# A minibinder against odorant-binding protein 13

The target was odorant-binding protein 13 from Ditrysia, possibly a single domain of it, and the binder was a helical protein of 74 residues. All structures and binding outcomes here are computer predictions, not measurements.

Target sequence: MCWKQFLFIVFICGSHALSRQQLRKTGNIMKKSCMGKIKDVTEEQVAAATIGQFIEDKNVMCYLACIYQLSGLVKNGKFSYDAAIKQVDIMYPPDMKEAFKQSVTNCKGIADKYKDLCEVAFYITRCIYEDNPSNFVV

Starting binder: DDEEEEFEDLLEQALIIAALNGIAEEVLSAIKNAKSEEEVIEFFEKIGKKNDALKAIYSAMRDYQEQVIRRHHQ

The predicted pose of the binder on its target:
Amino acid sequence: MCWKQFLFIVFICGSHALSRQQLRKTGNIMKKSCMGKIKDVTEEQVAAATIGQFIEDKNVMCYLACIYQLSGLVKNGKFSYDAAIKQVDIMYPPDMKEAFKQSVTNCKGIADKYKDLCEVAFYITRCIYEDNPSNFVV
Amino acid sequence: DDEEEEFEDLLEQALIIAALNGIAEEVLSAIKNAKSEEEVIEFFEKIGKKNDALKAIYSAMRDYQEQVIRRHHQ
């Protein structure tokens, strides 16, 4: 079975940074799943969010919360700053790590302003984009 | 050949999502013990009932299979 070579490479994946392409491919899986769960969110709304145009619509907000949940960024129903920093530090490409961590740190206080995870995810994501638009990988 | 690479890409993405969720060792073990693509997909079907991130992977594998079927019907 050809995937045995693949398993060897992926077995060491936990000690190696991901490429931008790997991030995009994994993001596409999560996008499809979360659009299926948040049935009223549209492709146009999701596409707008990927280029930093955040439409204030509950469906967009809950779509982003779904992405956060699938990405392991939600612990006990709440955004986890520690999980976010750890994932960036371990898995993100070296040229993205420090800027992305800086933006997450700058925006973490938003999690205390909202009870609703949909609003937390939306406003944190918007804050991360506005802090540094280069944080968005397309 | 190309379809095999697509499935290997899905396995890579599956392990990345599993790692994000702290279950990479369990998923890797299941992939290593599988005797076919079919057994891998069946594993994700089963575990996807309990875990939304793994359900997303299962759905991607189902979409892959549907695309393969459509290619062979043209």

Binder helix 1 ran across the target, from F7 and L11 on target W3, through I16 and I17 on target T26, to L20 and N21 near target L70 and S71. Helices 2 and 3 also met the target's N-terminal helix, while helix 4 lay against target I29, K37 and L70.

Each variant was made from, and compared with, the template: the best design up to that point. Residues belong to the binder unless marked as the target's.

## The N-terminal helix and I29 patch of the target

Variant 1 combined F7->Y, L15->M and A34->L, and predicted binding weakened relative to the template. On helix 1, Y7 lay against target W3 as F7 had, and position 15 still made no lasting contact. Loop residue L34 gained a backbone hydrogen bond to target K4. These contacts do not explain the decline.

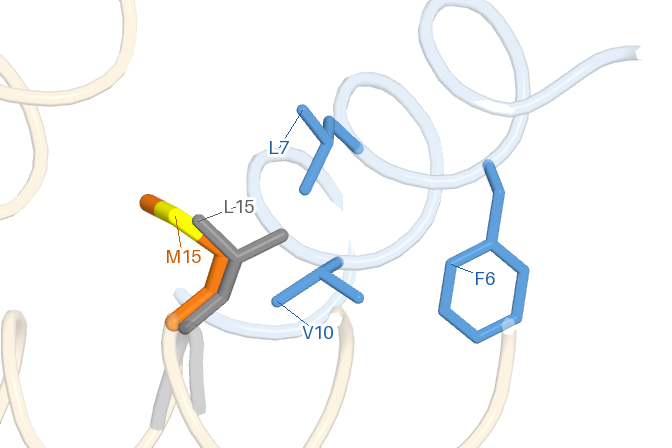
L15->M near target F6, L7 and V10, with the old side chain gray, the new one orange and target residues blue. Here and below, any dashes link polar atoms that lie close in one sampled model; the discussion ignores those that don't recur across predictions.

Judged against the template, L28->A with I57->Q gave far weaker predicted binding. No reliable pose emerged. L28 on helix 2 had rested on target F11, and I57 on helix 4 had grazed target I29. Both edits removed hydrophobic bulk, which may have supported the fold as well as the interface.

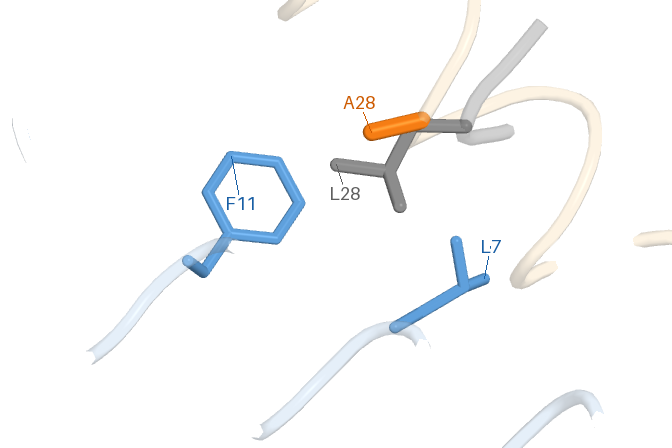
L28->A with target L7 and F11.

With D9->L and A53->L, the modelled hold on the target was much looser. The binder could not be placed with confidence. Leucine could not replace the salt bridge from D9 on helix 1 to target K25, and it may have crowded the spot where A53 on helix 4 met target L70.

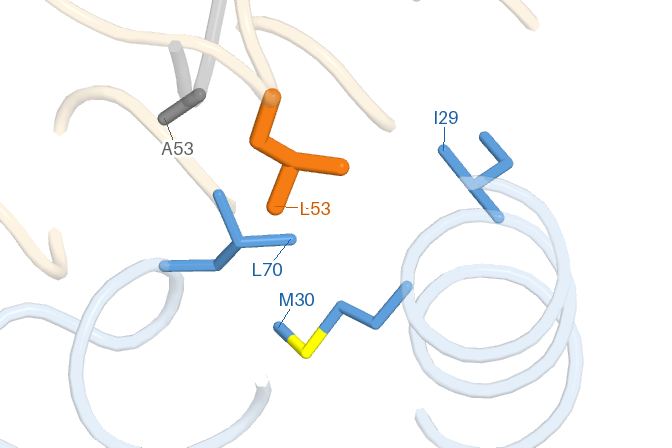
A53->L with target I29, M30 and L70.

## Helix 1 along target F6, L18 and T26

For E8->Q, I16->Y and A56->V, the prediction was sharply weakened binding. Q8 kept target F6 but traded target W3 for L7. Y16 kept target L18 but left T26 for M91. On helix 4, V56 pressed on target I29 and S33, which alanine had only brushed. The larger side chains found partners, but perhaps fitted less well.

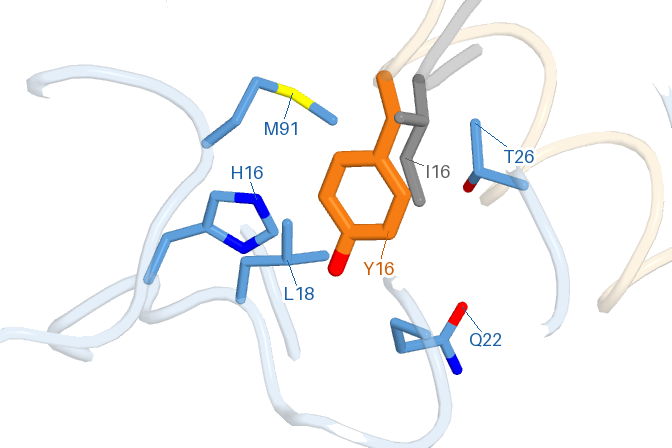
I16->Y with target H16, L18, Q22, T26 and M91.

Compared with the template, E12->M with I16->Y diminished predicted binding. M12 touched target F6, V10 and Q22 but lost glutamate's hydrogen bond to Q22. Y16 kept target L18 and T26 and added L23 and M91. Tyrosine had now appeared in two weaker variants, suggesting that this site suited the more compact isoleucine.

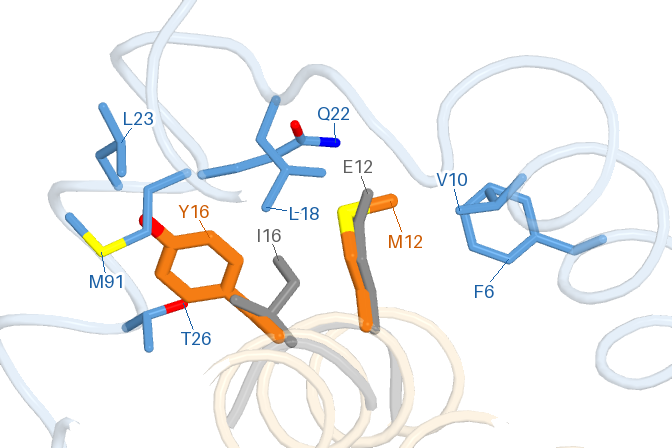
I16->Y and E12->M with target F6, V10, L18, Q22, L23, T26 and M91.

The edits E8->R, L11->F and L28->S left a far looser predicted grip. There was no dependable pose. E8 had lain against target W3 and F6, L11 against target W3, and L28 against target F11. Reversing a charge, enlarging one leucine and making another polar may together have disrupted packing on this hydrophobic helix.

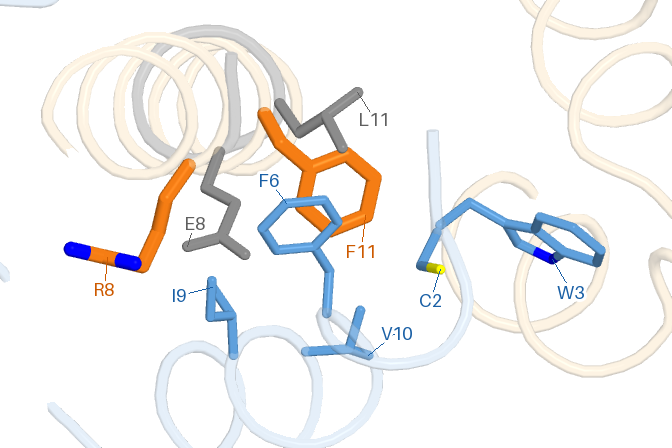
L11->F and E8->R with target C2, W3, F6, I9 and V10.

## Contacts around target W3 and L70

Variant 7 paired V40->A with A53->G, and predicted binding improved. Position 40 on helix 3 had packed against target W3, and position 53 against target L70; both now made only glancing contact. D52 exchanged its salt bridge with target K37 for contact with target Q69, and I17 left target I29. Smaller side chains may have let the helices settle differently, though neither edit was tested alone. This became the template.

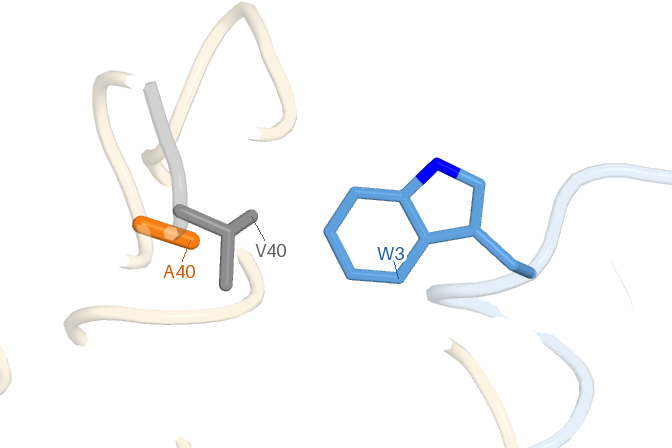
V40->A with target W3.

Against that template, L11->N with N33->D greatly reduced expected binding. No convincing complex formed. L11 had nestled against target W3 and L7, a nonpolar surface offering little to asparagine's amide. N33 on helix 2 had only skimmed target K4, so the lost leucine seemed the likelier cause.

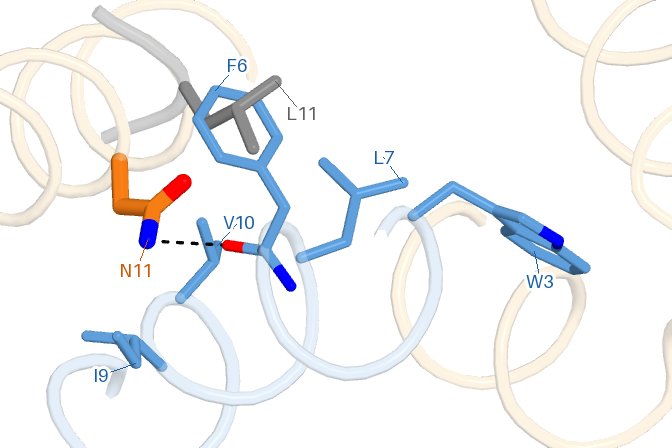
L11->N with target W3, F6, L7, I9 and V10.

## The middle and end of helix 1

With Q13->S and K32->R, the computed hold was tighter. Q13 had lain across target K25 and I29, whereas S13 packed against target T26 and hydrogen-bonded to it. I17 gained target M30. On helix 2, R32 only brushed target K4 and F8, where lysine had made a backbone hydrogen bond and a packing contact, respectively. A short hydroxyl side chain plausibly suited the nearby threonine. Both edits entered the template.

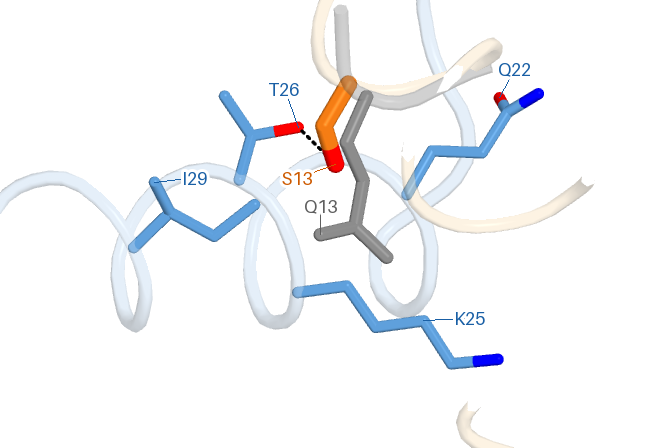
Q13->S with target Q22, K25, T26 and I29.

For L20->M, E42->A and D52->E, predicted binding was about unchanged. M20 retained target S71, Q87 and M91 but lost target I90 and the backbone hydrogen bond to Q87. E52 gave up a hydrogen bond to target Q69 and formed a salt bridge with target K37. Position 42 on helix 3 stayed clear of the target. Gains and losses may have cancelled, and the template stood.

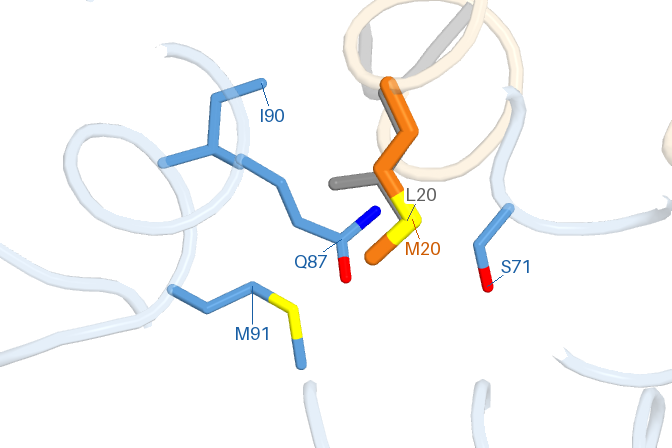
L20->M with target S71, Q87, I90 and M91.

Relative to the template, S13->Y with I31->D severely diminished modelled binding. The pose became unreliable. Tyrosine put a large ring where serine had fitted against target T26. On helix 2, aspartate put a charge where I31 had packed against target W3 and L7. Either could have been responsible.

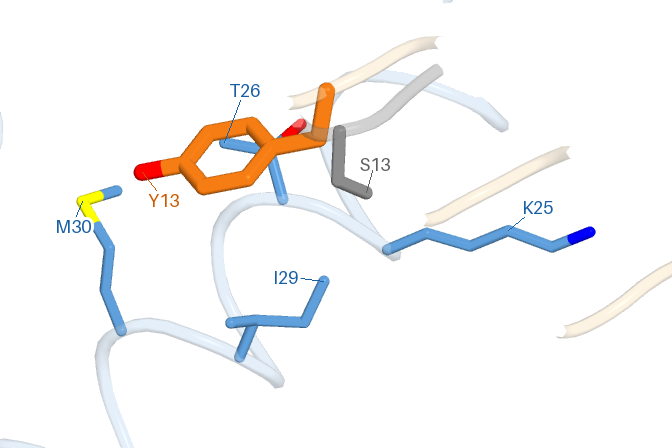
S13->Y with target K25, T26, I29 and M30.

The edits D1->S, E12->R and L20->M tightened the predicted hold. The first residue remained off the interface. E12 had been touching target F6, and the longer R12 reached target Q22 as well. M20 again lost target I90 but this time kept the backbone hydrogen bond to Q87. Since methionine had also appeared in a neutral variant, arginine was a plausible but unproven contributor. All three edits were carried forward.

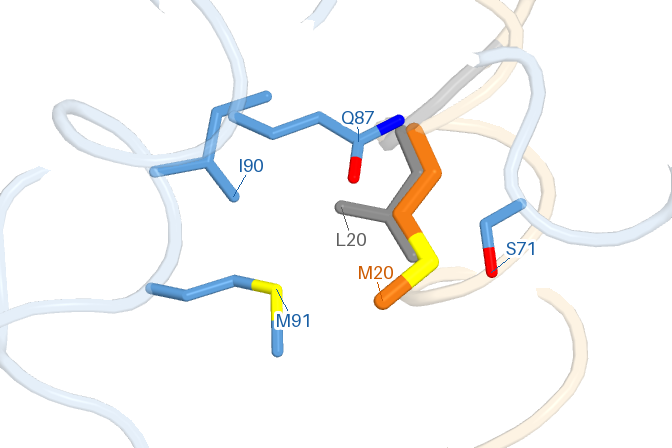
L20->M with target S71, Q87, I90 and M91.

## The target's L70 region and the W3 patch

Variant 13 carried L11->A, N21->S and A56->L, and predicted binding fell steeply. A11 lost target W3, and S21 lost asparagine's hydrogen bond to the backbone of target L70. L56 pressed on target I29, M30, S33 and L70. The binder shifted: R12 and L15 reached target C13, while I17, A19 and A60 left target M30, I90 and I29, respectively. Shortened anchors and added bulk may together have displaced it.

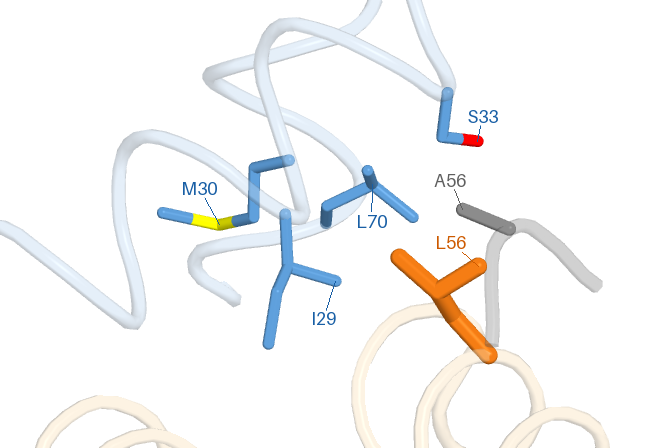
A56->L with target I29, M30, S33 and L70.

Judged against the template, N21->T with A40->I lowered predicted binding. T21, probably too short, lost the hydrogen bond to the backbone of target L70. I40 restored packing on target W3, while D52 lost its packing on target Q69. As in variant 7, fuller contact at position 40 went with the weaker design.

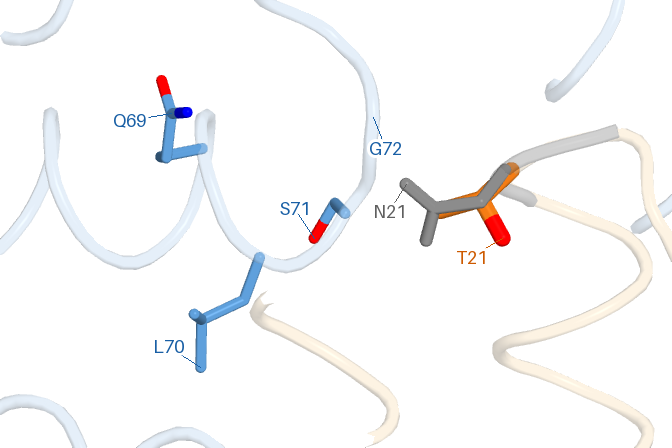
N21->T with target Q69, L70, S71 and G72.

With L11->M and A56->S, the expected hold was far looser. M11 kept target W3 and added L7, S56 hydrogen-bonded to target S33, and D52 gained target K37 and L70. However, I17, A19 and M20 lost target M30, I90 and M91, respectively. The new contacts may have come at the cost of seating the end of helix 1.

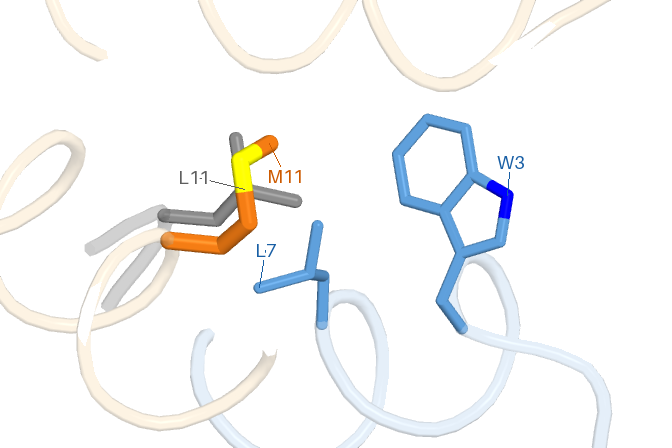
L11->M with target W3 and L7.

For D9->H, N21->L and G53->V, the prediction was greatly weakened binding. No trustworthy pose was found. Histidine removed the negative charge paired with target K25, leucine's side chain could not hydrogen-bond to the backbone of target L70, and valine added bulk beside that same residue. Their effects could not be separated.

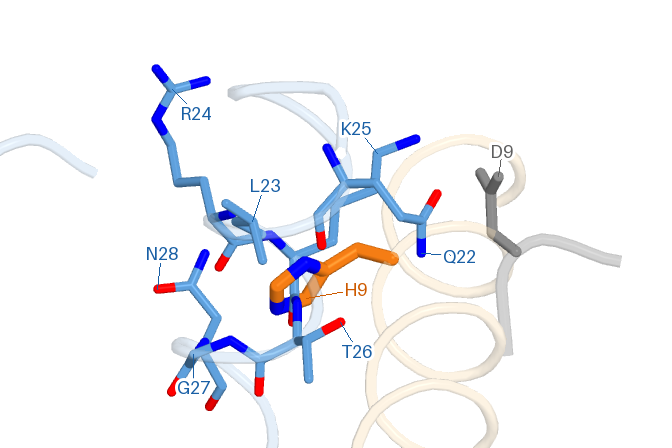
D9->H, laid onto the earlier design's pose, with target Q22, L23, R24, K25, T26, G27 and N28.

## The resulting interface

Variant 12 was the best overall, carrying D1->S, E12->R, Q13->S, L20->M, K32->R, V40->A and A53->G. Its predicted binding was far better than the starting design's, and its interface was modelled with confidence.

Final binder: SDEEEEFEDLLRSALIIAAMNGIAEEVLSAIRNAKSEEEAIEFFEKIGKKNDGLKAIYSAMRDYQEQVIRRHHQ

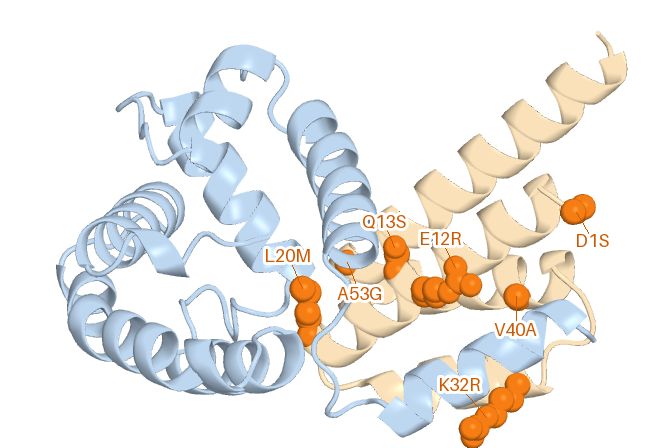
The whole final complex, with the target pale blue, the binder pale orange and side chains that differ from the start as orange spheres.

## What the target wants from a binder

Every variant combined edits, so individual preferences are inferences. The predictions favor hydrophobic side chains against the target's N-terminal helix: F7, L11 and I31 around target W3, with L28 retained nearby. Further along helix 1, they favor compact I16 and I17 around target T26, and leucine or methionine at position 20 against target M91.

The favored polar contacts were acidic D9 with target K25, small S13 with target Q22 and T26, and the N21 amide with the backbone of target L70. R12 spanning target F6 and Q22 also fitted well.

Positions 40, 53 and 56 did best when small, as alanine, glycine and alanine. The predictions argue against enlarging those, placing tyrosine at 13 or 16, replacing L11, D9 or N21, and putting polar or charged groups at 28 or 31. Added contacts alone were a poor guide, and often appeared in variants with weaker predicted binding.